Researcher: The target is an endonuclease/exonuclease/phosphatase domain-containing protein from Actinomycetota.

Target sequence: MIGDLNAEIDEARIRTLTDAGFVDTHLAAGNPECPPEGGTNCTSGIGGDTDLDGLDIADQTLRSRIDFVLARPPDGCQLVVDVDDADGDGTHTGLWANEPLPEPIGGLYWPSDHAGIQADVGVDCG

Starting minibinder: HSYFFAFAEPKKKSGNRRIYRFVIWKVNKLAQLPAERILEELLKNPSLRELYESSPAFRESVERFIRRFR

Computed backbone of the complex, before any changes:
């Protein structure tokens, strides 16, 4: 299950999936939860009500985590998240496009109103 | 309006373990950025840069996505 679920991890829609054995790969990899004040571990909240409104404002932050990669292993297998970290390369599961551009492009500091997710998900079946 | 980029492929190495790499990006608002600037933002991430350089399928998926904004 992947994408924008328009719900935070503790809401009923997401709890239904996690109760069924789906794993929140962001948290399982060791990334922090999106805090109430927002930040780089959040996935949504840039801009205003119009398509481009607010992407031109550098001084803002993402405010909620509503985009996910949720994974459930096949029966008899284990889910292993952050597999490449065991090899020590340090880039396994996390967010991207979650900070303003250092220099604006076409007057815009934010490429999108959402951050992106990159997740390495290992499946160990014995 | 809303755009969704999604990509998945197996990584090449893991001993007895199969590893799948997922990349997703939901876009409800899209800056009128040139396609090259969208690519530059993606390539700032070292893992995505490695994937872009090593996977023709990923390069094609990215090119198809950014063509929507040209």

Modeller: Every structure and binding outcome here is predicted rather than measured.

Researcher: Would the binder with I19V, N28R, N45Y and L48F be a stronger or a weaker candidate?

Modeller: Much stronger, by prediction, so it becomes the working design. Binder N45 only grazed target W96; tyrosine lies against target W96, A97 and L101 and hydrogen-bonds to the E99 backbone, plausibly suiting a nonpolar patch with a polar edge. Binder R28 engages target L52 and D113, F48 keeps leucine's contact with target W96, and V19 remains peripheral. The pose also shifts, so no single substitution can take the credit.

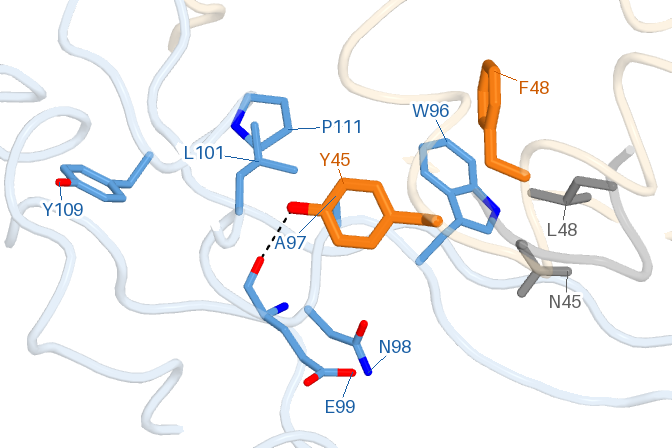
N45Y and L48F near target W96, A97 and L101, with old side chains gray, new ones orange and target residues blue. Here and below, any dashes link polar atoms that lie close in one sampled model; the text follows the consensus of the predictions, so the two can differ.

Researcher: What do F22M, I24F, L42F and Y45F do to affinity?

Modeller: They lower predicted affinity sharply, and the working design stays. Without its hydroxyl, binder F45 loses the bond to target E99 and touches only A97. Binder M22 trades target I2 and L5 for V69, F24 moves from target A7 and V69 to the acidic D67, and F42 leaves target W96. Nonpolar character alone is apparently insufficient.

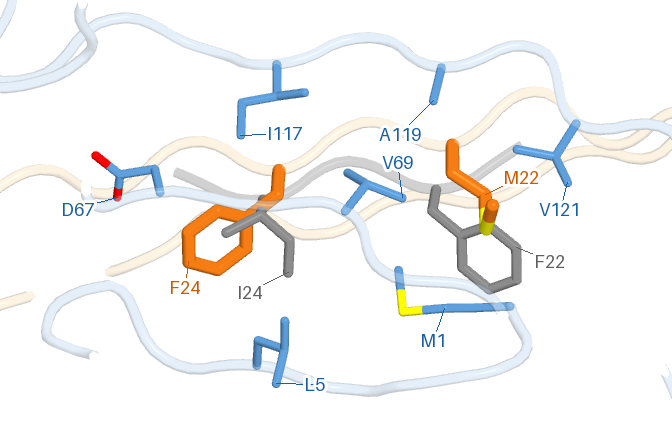
F22M and I24F beside target L5, D67, V69 and V121.

Researcher: Summarise the binding consequence of F4R, F22L, R28N and Y45L.

Modeller: Greatly reduced binding is predicted, so they are dropped. Binder L45 retains only target A97, L22 lets go of target I2 and L5, and R4 loses phenylalanine's contact with target A7. Binder N28 still bonds to target D113. Thinner nonpolar packing is a likely cause.

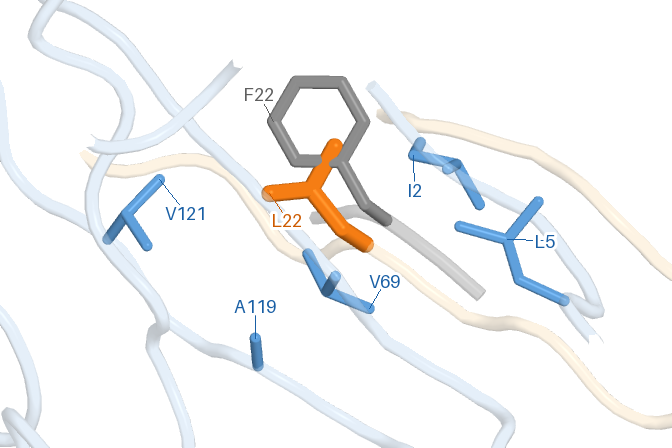
F22L among target I2, L5, V69 and V121.

Researcher: Do R17K, Q32M and L51R weaken or strengthen binding?

Modeller: They weaken it greatly in the prediction and are set aside. Binder R17 had rested against target V80 and formed a salt bridge with D124, while binder Q32 and L51 were marginal contacts. The variant has no reliable pose, so contacts cannot explain the loss.

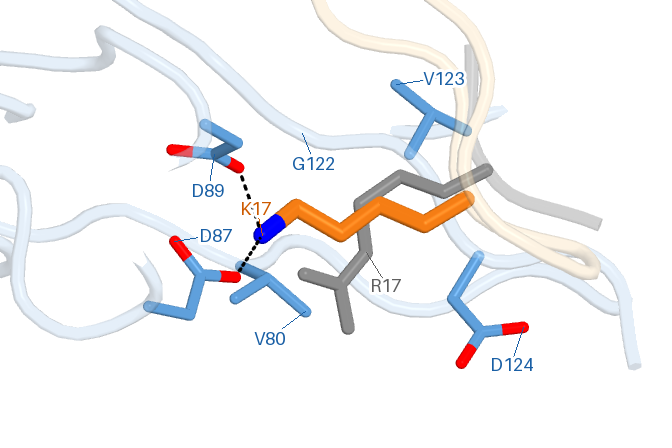
R17K near target V80, G122 and D124.

Researcher: Do L33I and E41Q favour binding or disfavour it?

Modeller: They favour it in the model and join the working design. Binder Q41 keeps glutamate's contacts with target L101 and I105, adds P111 and hydrogen-bonds to the I105 backbone. A neutral amide may sit comfortably in this largely nonpolar loop, though the pair is not separated. Binder I33 keeps target L108 but leaves I105.

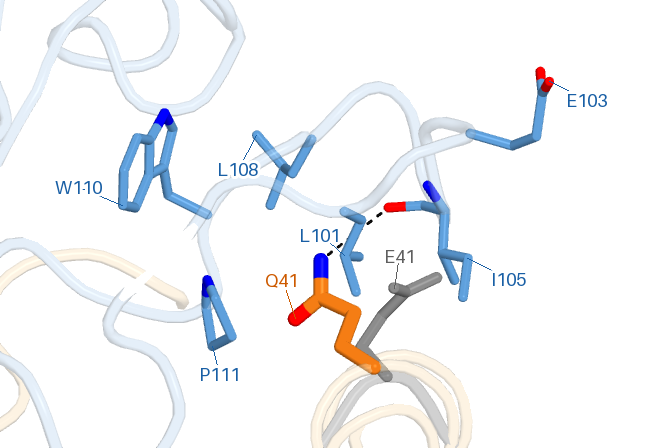
E41Q beside target L101, I105 and P111.

Researcher: What do N16I, L30Q, E40H and F48Y do to binding?

Modeller: They weaken modelled binding considerably and are not kept. Binder H40 loses glutamate's contact with target I105, and binder K11 loses its salt bridge to target D120. Yet binder Y48 gains a hydrogen bond to target Q118, while I16 and Q30 remain marginal. The contacts offer no clear explanation for so large a drop.

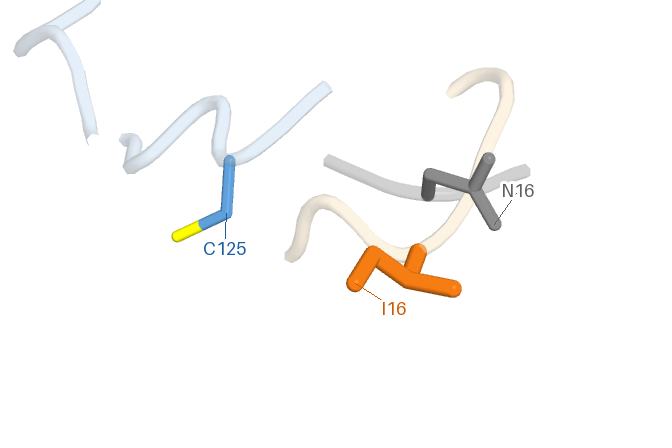
N16I near target C125.

Researcher: Would V19Y, R37E and I38L make a stronger or a weaker candidate?

Modeller: Stronger, the prediction suggests, and this becomes the working design. Binder V19 touched target D120; the longer tyrosine spans target D89, T91 and G122 and bonds to the D89 backbone. Binder L38 reaches target P111, where isoleucine had no lasting contact, and E37 touches target I105 as arginine did. Broader coverage may help, but the pose shifts too.

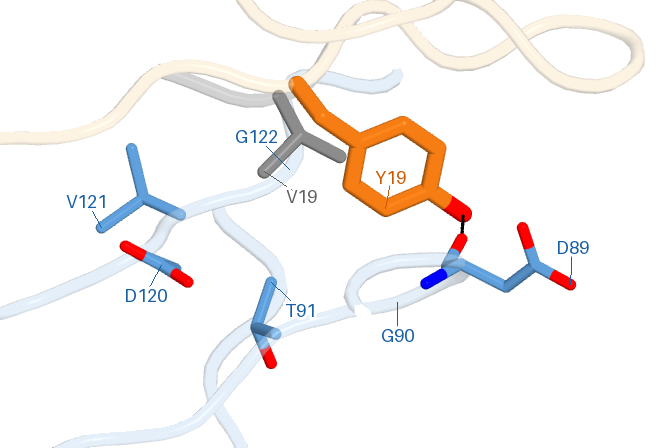
V19Y beside target D89, T91 and G122.

Researcher: What do G15S, Y45S and E50D do to affinity?

Modeller: Predicted affinity falls steeply, so the working design stands. Binder S45 loses all of tyrosine's contacts, from target W96 to P111, and the shorter D50 loses the hydrogen bond to target H92. Binder position 15 stays unengaged, and the pose moves. Serine is probably too small to cover tyrosine's patch.

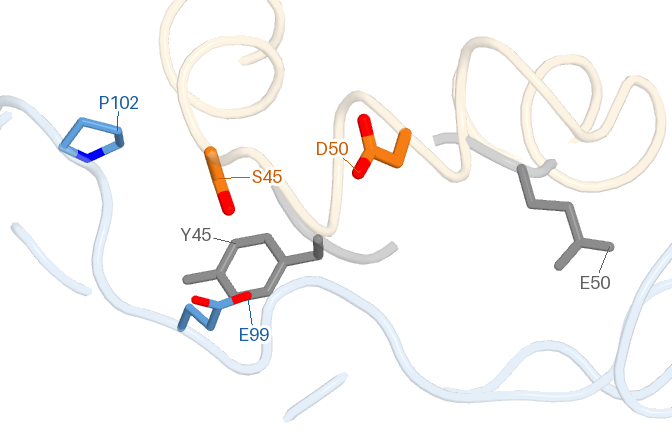
Y45S and E50D, with the old binder laid onto the new pose, and target E99 and P102.

Researcher: Summarise the binding consequence of I24L and P46R.

Modeller: Predicted binding is essentially unaltered, and neither is adopted. Binder L24 gives up target L5 and V69 but retains A7 and the backbone bond to I117, so a similarly sized aliphatic residue seems acceptable. Binder position 46 has no lasting target contact either way.

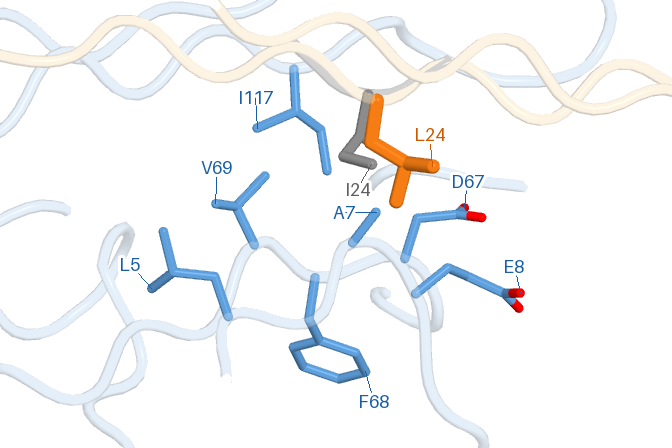
I24L among target L5, A7, V69 and I117.

Researcher: Do Y19V and L39I weaken or strengthen binding?

Modeller: Neither; modelled binding is steady, and the working design remains. Binder V19 loses the bond to target D89 but touches T91 and D120, while position 39 stays out of contact. Tyrosine therefore looks dispensable here, which cautions against crediting it with the earlier gain.

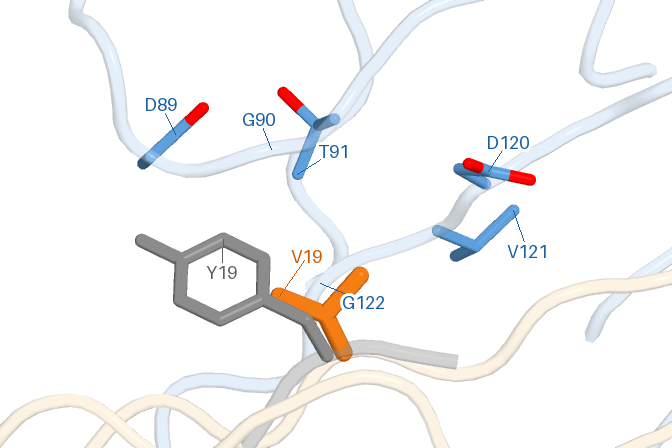
Y19V near target D89, T91 and D120.

Researcher: Do I24L and K44L favour binding or disfavour it?

Modeller: Neither, by prediction, so they are not carried forward. Binder L24 again keeps target A7 and I117. Binder L44 touches target L101 just as lysine did, suggesting that the hydrocarbon part of lysine already does that job.

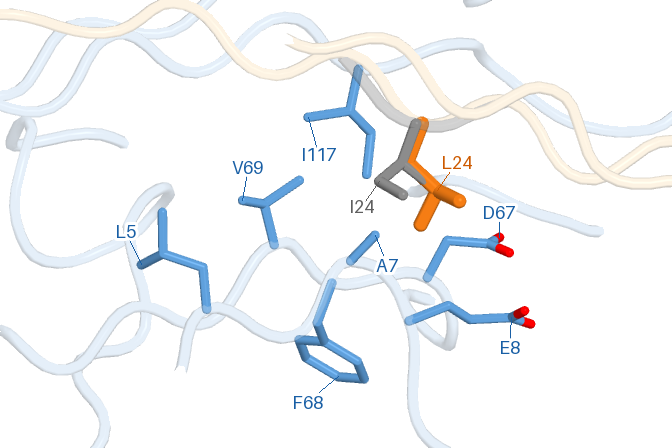
I24L beside target A7, V69 and I117.

Researcher: What do F7G, K11L, R28M and Q32N do to binding?

Modeller: They weaken predicted binding and are discarded. Binder L11 still touches target D120 but cannot form lysine's salt bridge, a plausible cost. Binder M28 preserves the backbone bond to target D113, and N32 stays peripheral. Binder position 7 makes no target contact, though glycine could destabilise its strand.

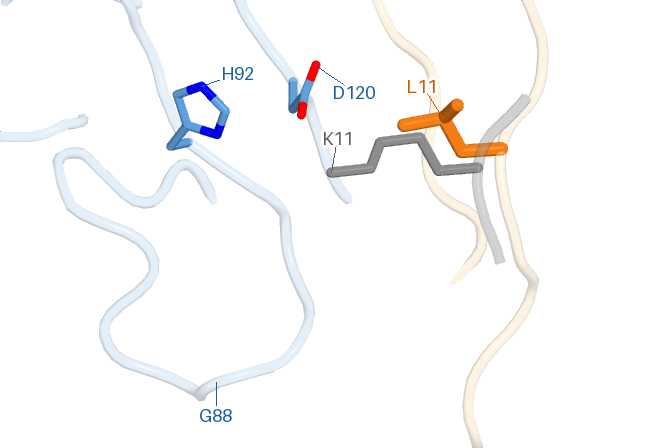
K11L near target H92 and D120.

Researcher: Would K11E, F22L, K29E and Y45W make a stronger or a weaker candidate?

Modeller: Far weaker, as modelled, so nothing is kept. Binder K11 paired with target D120, and K29 bonded through backbone atoms to target S112 and D113. Both glutamates lose contact, possibly repelled by those aspartates. Binder W45 covers target W96, A97 and L101 but lacks the hydrogen bond to E99, and L22 loses target M1 and V69.

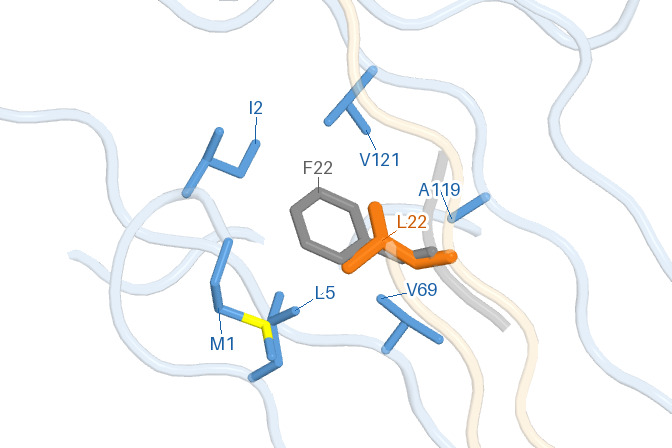
F22L among target M1, L5, V69 and V121.

Researcher: What do R18I and K29E do to affinity?

Modeller: They lower computed affinity greatly, and the working design stays. Binder I18 keeps arginine's backbone bond to target V123. Binder E29 again leaves target S112 and D113, and neighbouring binder R28 and A31 lose their backbone bonds. An acid near target D113 may dislodge this loop, although R18I could contribute.

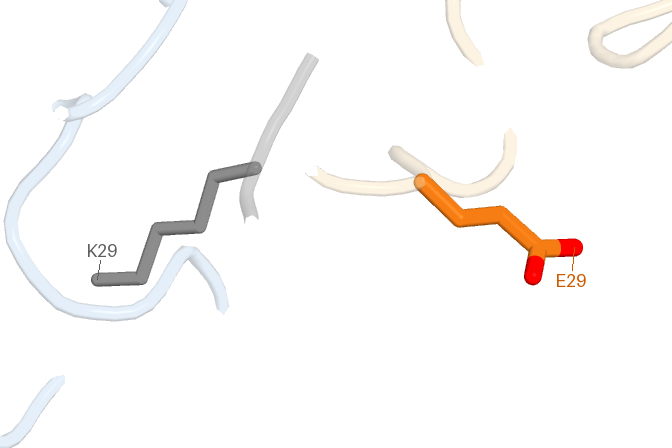
K29E, with the old binder laid onto the new pose and no target residue close enough to draw.

Researcher: Summarise the binding consequence of A6I, K12P, R17H and Y20F.

Modeller: Reduced binding is predicted, and they are left out. Binder H17 loses target V80 and the D124 salt bridge. Binder F20 keeps its backbone bond to target V121 but leaves I2 and V123, and binder R18 unpairs from target V123, so this end of the strand may loosen. Binder I6 and P12 make no lasting contact, though proline could distort their strand.

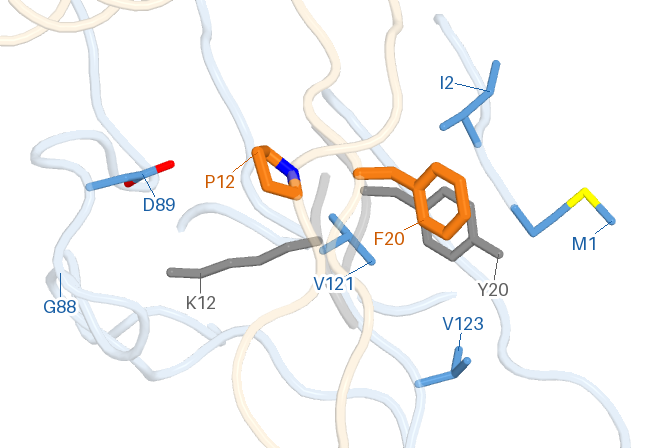
Y20F and K12P near target I2, D89, V121 and V123.

Researcher: Do I24E and W25V weaken or strengthen binding?

Modeller: They weaken it markedly in the prediction and are dropped. Binder E24 leaves the nonpolar target L5, A7 and V69 and brings its negative charge close to D67. Binder V25 keeps target W96 but loses tryptophan's contacts with S112 and G116 and its bond to the H114 backbone. The pose shifts, and repulsion and lost bulk could each contribute.

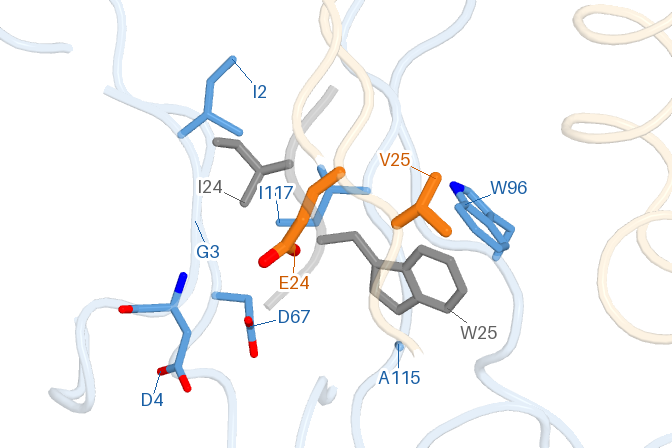
I24E and W25V near target D67, W96 and I117.

Researcher: Do Q32K and Q41E favour binding or disfavour it?

Modeller: Neither, the model suggests, so the working design is unchanged. Binder K32 gains a salt bridge to target D53. Binder E41 loses target P111 and the bond to L108 but keeps L101 and the I105 backbone bond. The effects may cancel, or both may be small.

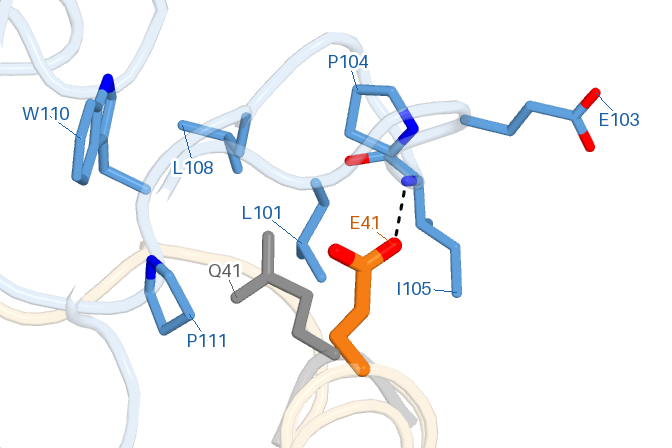
Q41E beside target L101, I105, L108 and P111.

Researcher: Which design is best overall?

Modeller: The working design from step seven, predicted to bind far better than the start, with a confidently modelled interface. It carries I19Y, N28R, L33I, R37E, I38L, E41Q, N45Y and L48F.

Final sequence: HSYFFAFAEPKKKSGNRRYYRFVIWKVRKLAQIPAEELLEQLLKYPSFRELYESSPAFRESVERFIRRFR

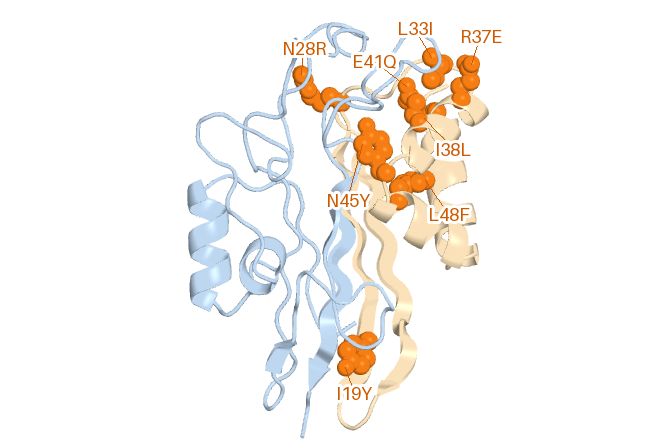
The final complex, with the target pale blue, the binder pale orange and side chains differing from the start as orange spheres.

Researcher: What does this target want from a binder?

Modeller: The predictions favour a binder strand whose R18, Y20, F22 and I24 pair through their backbones with target V123, V121, A119 and I117. They favour phenylalanine at binder position 22 and isoleucine or leucine at 24, facing the nonpolar surface around target L5, A7 and V69. Beside target W96, they favour binder W25 and Y45, whose rings combine packing with hydrogen bonds to the target backbone. Binder L38 and Q41 cover target P111, and binder K11, R17 and K29 suit target D120, D124 and D113.

The predictions argue against acids at binder positions 11, 24 and 29, and against replacing binder F22, W25 or Y45, while positions 19, 39, 44 and 46 look tolerant. Since substitutions always came in groups, each of these preferences remains an inference.